# An antibody Fv against a Rhizobium meliloti helix-turn-helix regulator

## The starting design and how it sat

The starting design was an antibody Fv set against a mostly helical face of a helix-turn-helix transcriptional regulator from Rhizobium meliloti. Nobody measured binding: every structure and outcome here was computed.

Target sequence: MNQQDCIERLRMRPAPRTFGHYDHNYQTISERQKEIIWLLSTGKEHQDIAEMLGICLMTVTRHLQRAKNATGCPTTTALIAHCLRRGIIQ

Starting design: VH: EVQLVESGGVVVQPGGSLRLSCAASGFTLSRYEMSWVRQAPGKGLEWVSLISEVLSSKYYADSVKGRFTISRDNSKNSLYLQMSSLRAEDTALYYCASGGVYRVGGEKYRMDVWGKGTTVTVSS VL: DIQMTQSPSSLSASVGDRVTITCQASQVVYSDVNWYQQKPGKAPKLLIYDASNLHTGVPSRFSGSGSGTDFTFTISSLQPEDIATYYCQQKDDEPYTFGPGTKVDIK

In silico complex, binder last:
């Protein structure tokens, strides 16, 4: 494979998703999920959030996993950053 | 003491609009999760709407989405339910309820305050 | 939406009897279930929160258990003042649906 063929294969890679390209994904994040993500962004821990909302810790974890799945974010840190960059939370 | 008082329930025609009010006393309404729960005559409880104390996020039952709007006025310590496109099945006693968690002396408690309800009748 | 069912829809029992009401969620709600009592002509009252915790001031004859999808509410010794309709409610995911209720009467 020469250098030009390698360059052509790299150019066929999908472009990174842009903010507007994920509108339906960010629209499927529930309002409760946004609130949980916002609380995390202020430094609250999962247990603190569960106690504040009057729900069990596993329910908080499930909301976050659903939000990660909906956005394609592999970690909670990535999820928080994604939501801030996209204006999903402030 | 702590109290919730609903008002605004009347007889209204199908397709009409109505605003329910709920005045809180003895506590600051914006610090708690606030809900509207309704009960049709002879029927069970139906959760209608909620406004969150965290970000004032608003939640609705599917049966009322797009027709009802929950809101709160912190200066009046009051909760509202703006209802539009009313239907016969919206006929019910509407309760205002406070929920959520509060702390006294480091111990956690559940808020559970209900009004007596206000009756909405949708009838031609 | 999460559907809640209750069993039985009504029951009659004698003073002093143990009364058991069950509630089932259409999907996992972990322990996010509350139990309410509603006496005729009155607003509902929270008895049990998070499946098993007694709300402040609630008599110890009331109890709750369960997790996941199956929940049980028990009155260990039925009293005349316990004539009411009892509702479960899930608080796992909005909308926070109620069960259809169980009417409890004294024989």
């Amino acid at each position: 494979m020469n250098q030009q063929d390698c360059i052509e294969r790299l150019r066929m890679r999908p472009a990174p998703r842009t903010f507007g390209h994920y509108d339906h994904n960010y629209q499927t994040i529930s309002e409760r999920q946004k609130e949980i993500i916002w609380l995390l962004s202020t430094g609250k821990e999962h247990q603190d959030i569960a106690e504040m909302l009057g729900i069990c810790l596993m329910t908080v974890t499930r909301h976050l996993q659903r939000a990660k799945n909906a956005t394609g974010c592999p970690t909670t840190t990535a999820l928080i950053a994604h939501c801030l960059r996209r204006g999903i939370i402030q | 003491e702590v109290q919730l008082v609903e008002s605004g329930g009347v007889v209204v025609q199908p397709g009409g609009s109505l605003r329910l009010s709920c005045a809180a006393s003895g506590f600051t309404l914006s610090r708690y999760e606030m809900s509207w729960v309704r009960q049709a005559p002879g029927k069970g409880l139906e959760w209608v709407s909620l406004i969150s104390e965290v970000l004032s996020s608003k939640y609705y039952a599917d049966s009322v989405k797009g027709r009802f709007t929950i809101s709160r006025d912190n200066s009046k310590n009051s909760l509202y339910l703006q209802m539009s496109s009313l239907r016969a099945e919206d006929t019910a006693l509407y309760y205002c309820a406070s929920g959520g968690v509060y702390r006294v002396g480091g111990e956690k408690y559940r808020m559970d305050v209900w009004g007596k309800g206000t009756t909405v009748t949708v009838s031609s | 939406d999460i559907q809640m069912t209750q069993s039985p829809s009504s029951l009659s029992a004698s003073v002093g009897d143990r009364v058991t009401i069950t509630c089932q969620a259409s999907q996992v709600v972990y322990s996010d279930v509350n139990w309410y009592q509603q006496k005729p002509g009155k607003a509902p009252k929270l008895l049990i929160y998070d499946a098993s915790n007694l709300h402040t001031g609630v008599p110890s004859r009331f109890s709750g258990s369960g997790s996941g999808t199956d929940f049980t509410f028990t009155i260990s010794s039925l009293q005349p003042e316990d004539i009411a309709t009892y509702y479960c409610q899930q608080k796992d995911d909005e909308p926070y649906t109620f069960g259809p209720g169980t009417k409890v009467d004294i024989k």

Binder residues are marked HC (heavy chain) or LC (light chain) and numbered sequentially along each chain, rather than by an antibody scheme. Unmarked residues belong to the target.

CDR-H2 lay along the helix bearing E31, R32, E35, W38 and L39, while CDR-H3 reached E51 and the loop at G54. CDR-L1 covered I55 and C56 in that loop and continued onto the helix carrying T59 and R62. CDR-L3 presented acidic side chains to R32, R62 and R66.

## The R66 edge, the W38 patch and the target loop

The predicted effect of the first trial, LC D93A in CDR-L3, was weaker binding. The aspartate had formed a salt bridge with R66, which alanine cannot do, and the variant could not be placed reliably. The charge pair probably mattered, and the starting design remained the working design.

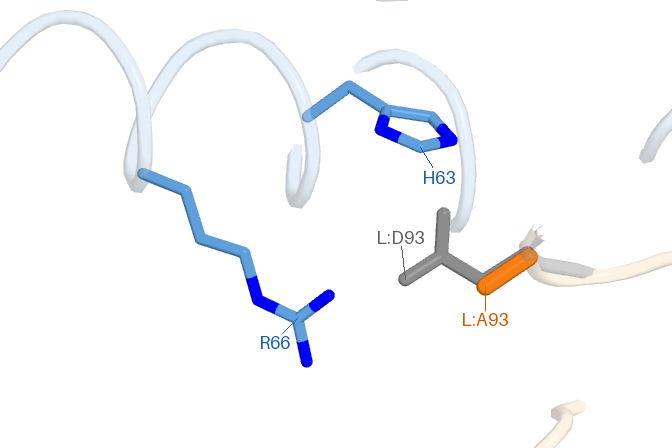
LC D93A laid onto the earlier pose near H63 and R66, with the old side chain gray, the new one orange and target residues blue. Only one of the repeated predictions is pictured each time, with dashes for its possible hydrogen bonds; only those that persist from model to model count as bonds in the text.

The next variant combined HC L55W in CDR-H2 with HC V101L in CDR-H3; its predicted affinity decreased. The leucine had rested against E35 and W38, while the valine only grazed E51, M52 and G54. No dependable pose emerged, so crowding by either larger side chain remained a guess.

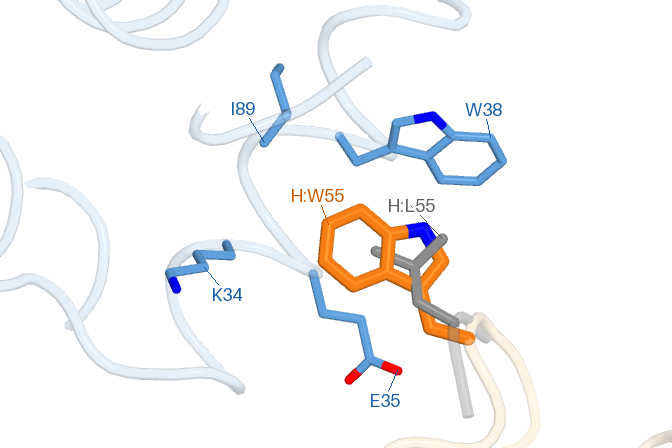
HC L55W beside K34, E35, W38 and I89.

HC K108Y in CDR-H3 with LC D32W in CDR-L1 was predicted to bind far more loosely. The lysine had made a salt bridge with E51. The aspartate had lain against I55, hydrogen bonding to T59 and the C56 backbone. Bulky aromatics would struggle to reproduce either arrangement, but the pose was uncertain and the two effects inseparable.

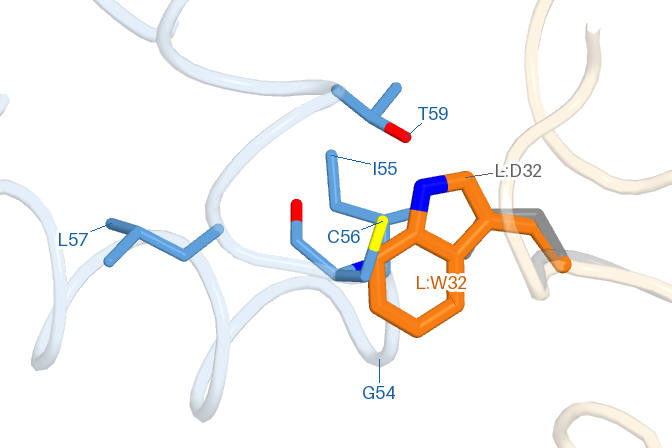
LC D32W laid onto the earlier pose near I55, C56 and T59.

HC L55N, tried alone, was expected to weaken binding. Asparagine is near leucine in size but polar, and the complex became uncertain. The surface formed by E35 and W38 probably favored a nonpolar partner of moderate size.

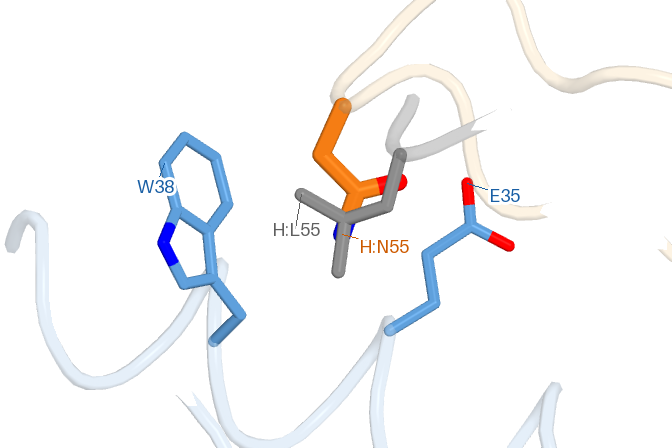
HC L55N beside E35 and W38.

## Around R32, M52 and L53

With HC E53Y in CDR-H2 and LC D93E, computed affinity increased. The heavy-chain glutamate had hardly reached M52, whereas tyrosine hydrogen bonded to its backbone. LC E93 kept the R66 salt bridge on a longer side chain. Either could have supplied the gain, and both entered the working design.

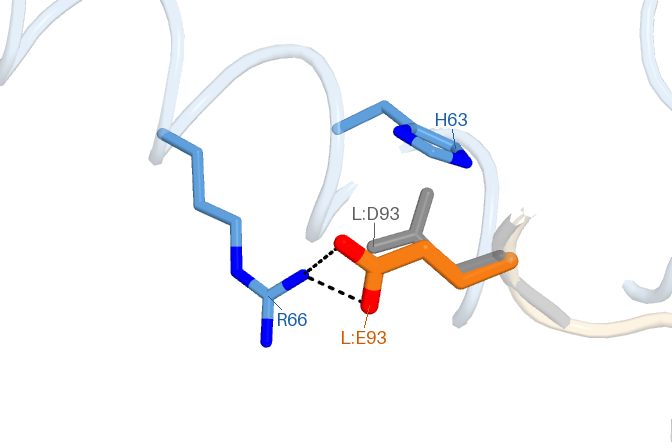
LC D93E beside H63 and R66.

HC E33F, in CDR-H1, was predicted to bind more tightly still. It traded a salt bridge with R32 for a ring against L53. Elsewhere, LC K91 gained a hydrogen bond to the G54 backbone, and the HC L55 backbone lost one to E35. Covering a leucine may have been worth more than the charge pair, since R32 had another acidic partner in LC E94. The change was kept.

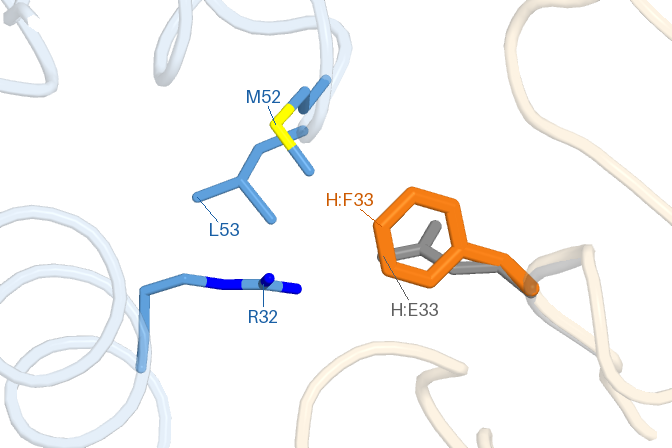
HC E33F among R32, M52 and L53.

LC Y96R, in CDR-L3, was expected to leave binding neither stronger nor weaker. The tyrosine's hydrogen bond to R32 gave way to a nearby positive charge, while LC D32 gained contact with C56. These contacts did not readily explain why the like charges were tolerated. The working design retained tyrosine.

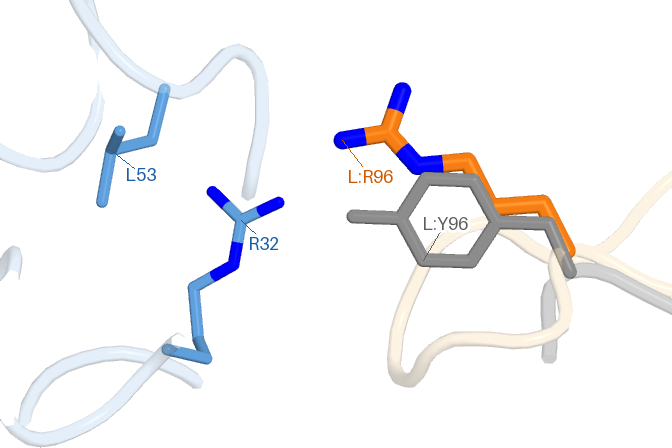
LC Y96R near R32 and L53.

The variant HC V54I, in CDR-H2, raised predicted affinity. Isoleucine preserved valine's contacts with E35, W38 and L39 and also reached L53, and the HC L55 backbone bond to E35 returned. The extra carbon probably filled this largely hydrophobic patch more completely, and it was carried forward.

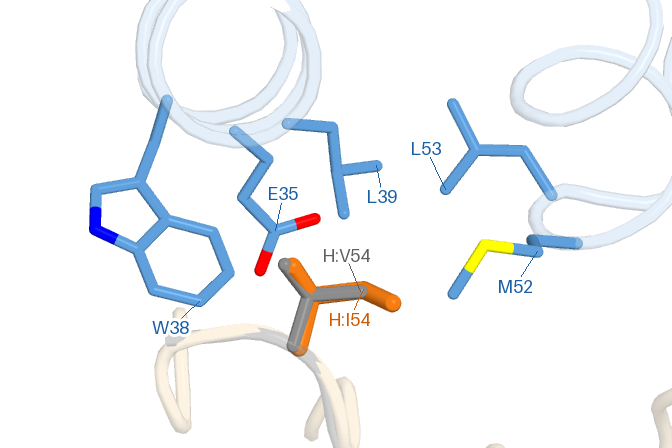
HC V54I among E35, W38, L39, M52 and L53.

## The light chain at C56, T59 and R62

LC D32T with LC D92T, in CDR-L1 and CDR-L3, came out far looser than the working design in the prediction. Both aspartates had hydrogen bonded to T59, and neither threonine did. LC T32 still met I55 and the C56 backbone, LC T92 simply leaned on T59, and LC K91 lost its bond to G54. Leaving T59 without either partner was a plausible cause.

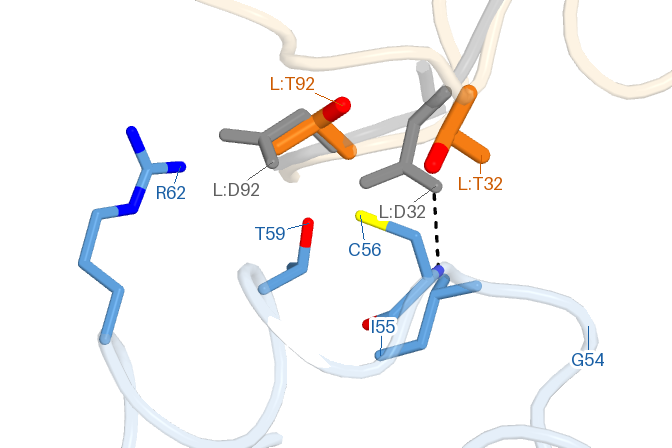
LC D32T and LC D92T near I55, C56, T59 and R62.

The computed effect of LC Y30K, in CDR-L1, was much weaker binding. Tyrosine had spread across C56, M58, T59 and R62. Lysine held only C56 and brought positive charge close to R62. HC Y59 also lost its packing on R32, and LC K91 its bond to G54. Lost coverage and repulsion probably both contributed.

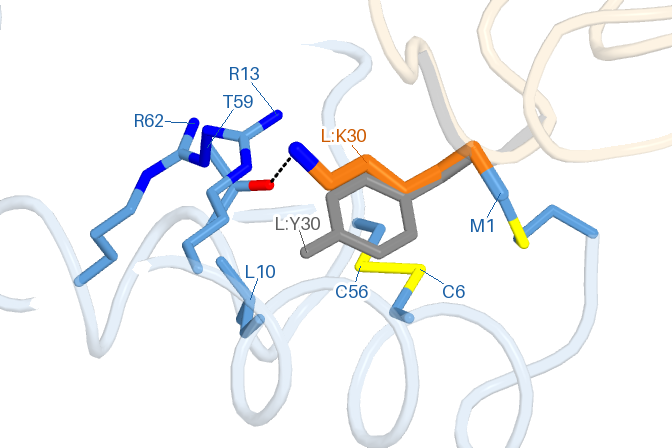
LC Y30K near C56, T59 and R62, with the old binder laid onto the new pose.

For HC Y59S in CDR-H2 with LC Y30S, modelled affinity fell sharply. HC Y59 had lain on E31 and R32 and bonded to the R32 backbone; its replacement made no lasting contact. LC S30 offered just a hydrogen bond to R62. The binder shifted, gaining light-chain contacts with R32, R62 and R66 while HC L55 and HC S57 loosened on E35. The new contacts apparently could not make up for the missing rings.

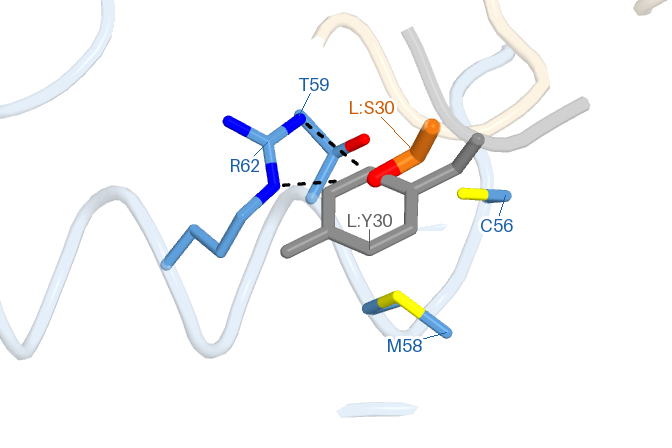
LC Y30S beside C56, M58, T59 and R62.

HC F33V with LC Y30W was predicted to be far looser. Valine shortened the side chain covering L53, and tryptophan enlarged the ring spanning C56 to R62. A gap or crowding was conceivable, but the pose was too uncertain to tell.

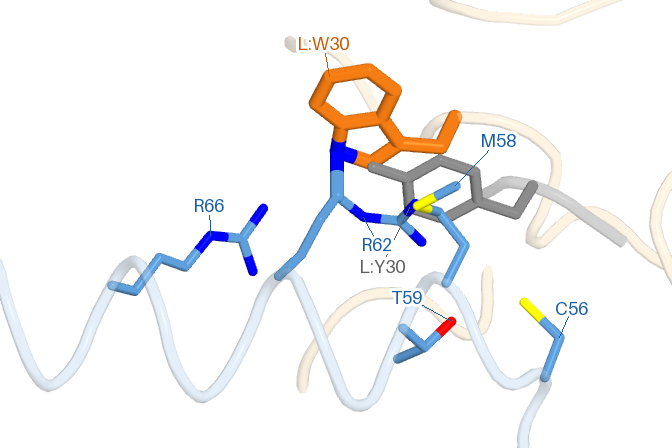
LC Y30W near C56, M58, T59, R62 and R66.

HC R110L in CDR-H3 with LC Y30D was expected to weaken binding greatly. The arginine had only brushed G54, and leucine found no stable partner. LC D30 touched C56, hydrogen bonded to T59 and formed a salt bridge with R62, but M58 was uncovered and the LC V28 backbone lost its bond to R62. Matching charge seemed a poor substitute for a ring, although the heavy-chain change may have contributed. The working design stood.

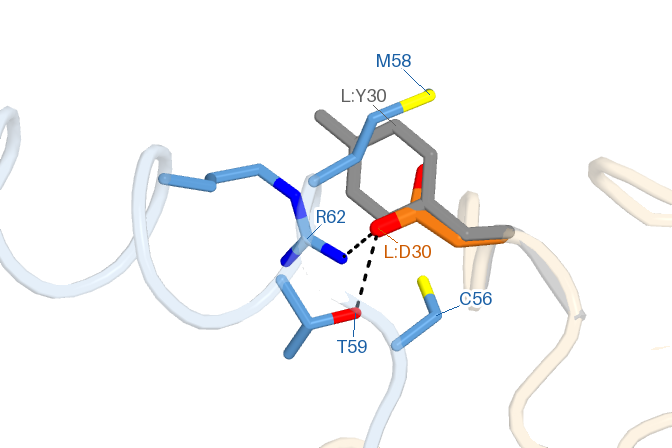
LC Y30D beside C56, M58, T59 and R62.

## The surfaces at E35 and T59

The variant HC S52A, in CDR-H2, showed a large drop in predicted affinity. It removed only a hydroxyl, which had hydrogen bonded to E35, yet no reliable pose remained. A carboxylate tucked against a binder loses access to water, so E35 probably depended on this donor.

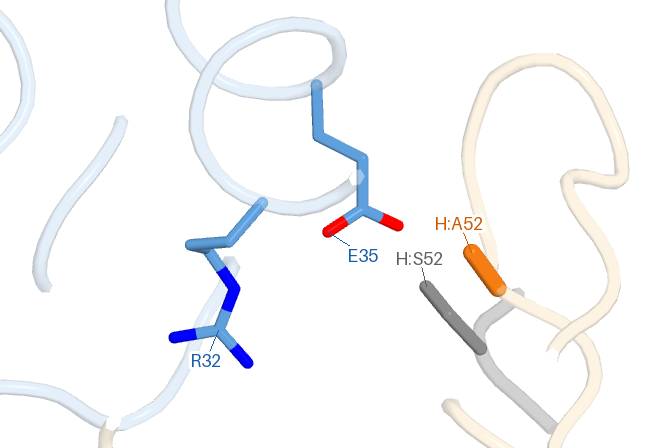
HC S52A near R32 and E35.

HC S57D in CDR-H2 with LC E93S also looked far looser in the prediction. The serine had touched and hydrogen bonded to E35, where aspartate would bring a like charge, and the light-chain change removed the acid paired with R66. Either could explain the unresolved pose.

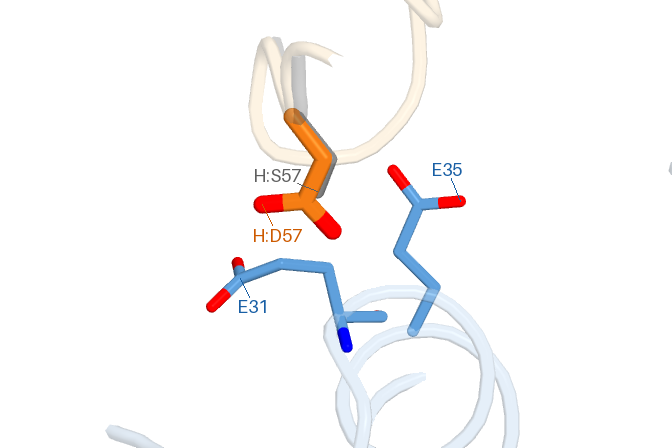
HC S57D laid onto the earlier pose near E31 and E35.

The predicted effect of HC F33T with LC D32E was much weaker binding. Threonine took away the ring on L53, while glutamate lengthened the acid fitted against I55, C56 and T59. The binder could not be positioned with confidence, leaving each change's share unknown.

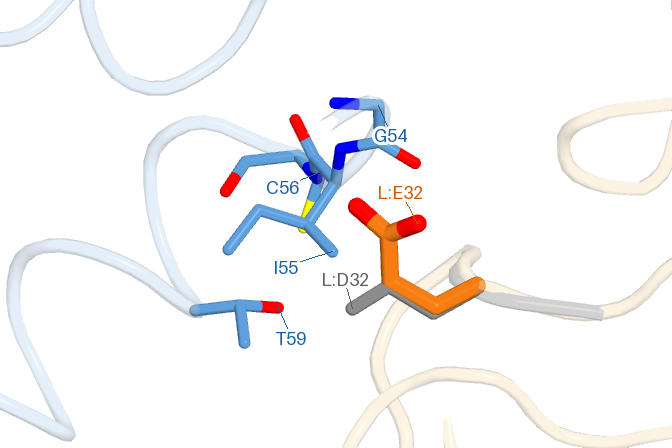
LC D32E laid onto the earlier pose near I55, C56 and T59.

With LC Y30F and LC D92A, predicted affinity rose above that of the working design. Phenylalanine covered the same residues as tyrosine, suggesting that the hydroxyl was dispensable. Alanine gave up the aspartate's hydrogen bond to T59 but bonded to H63 through its backbone. LC D32 gained packing on C56, and LC E94 on R32. Both changes were kept, though neither could be credited alone. The result also hinted that the earlier double-threonine loss owed more to LC D32T.

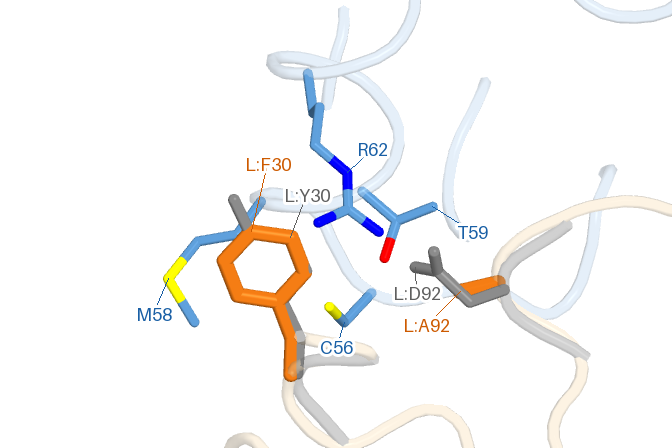
LC Y30F and LC D92A near C56, M58, T59 and R62.

## The whole interface

That variant was the best overall, with a confidently modelled interface and far stronger predicted binding than the start. It carried HC E33F, HC E53Y, HC V54I, LC Y30F, LC D92A and LC D93E.

Final design: VH: EVQLVESGGVVVQPGGSLRLSCAASGFTLSRYFMSWVRQAPGKGLEWVSLISYILSSKYYADSVKGRFTISRDNSKNSLYLQMSSLRAEDTALYYCASGGVYRVGGEKYRMDVWGKGTTVTVSS VL: DIQMTQSPSSLSASVGDRVTITCQASQVVFSDVNWYQQKPGKAPKLLIYDASNLHTGVPSRFSGSGSGTDFTFTISSLQPEDIATYYCQQKAEEPYTFGPGTKVDIK

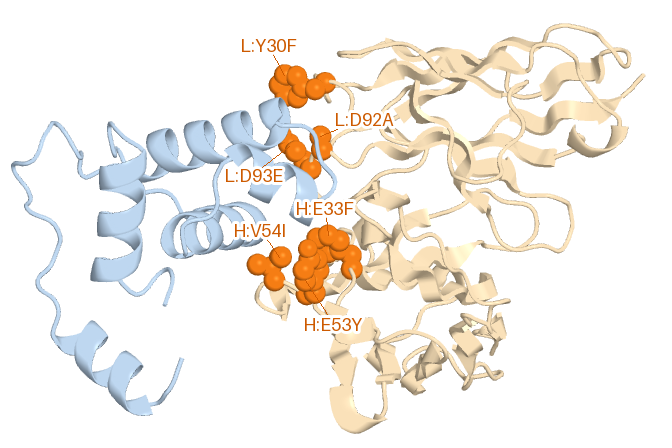
The final complex, with the target pale blue, the binder pale orange and the changed side chains as orange spheres.

On the heavy chain, the predictions favored hydrogen-bond donors around E35, most clearly HC S52, alongside hydrophobic cover: HC I54 and HC L55 near W38, and HC F33 on L53. Tyrosines at HC 53 and HC 59 suited the backbone at M52 and R32, though neither was tested alone.

On the light chain, they favored phenylalanine or tyrosine at LC 30 across C56, M58, T59 and R62, aspartate at LC 32 against the loop and T59, and an acid at LC 93 facing R66. LC 92 could do without its charge, and LC 96 tolerated arginine.

The single changes argued against removing the HC S52 hydroxyl or the LC 93 acid, and against asparagine at HC 55 or lysine at LC 30. Paired changes cautioned, less firmly, against tryptophan at HC 55, LC 30 or LC 32, smaller residues in place of the interface rings, and an acid facing E35.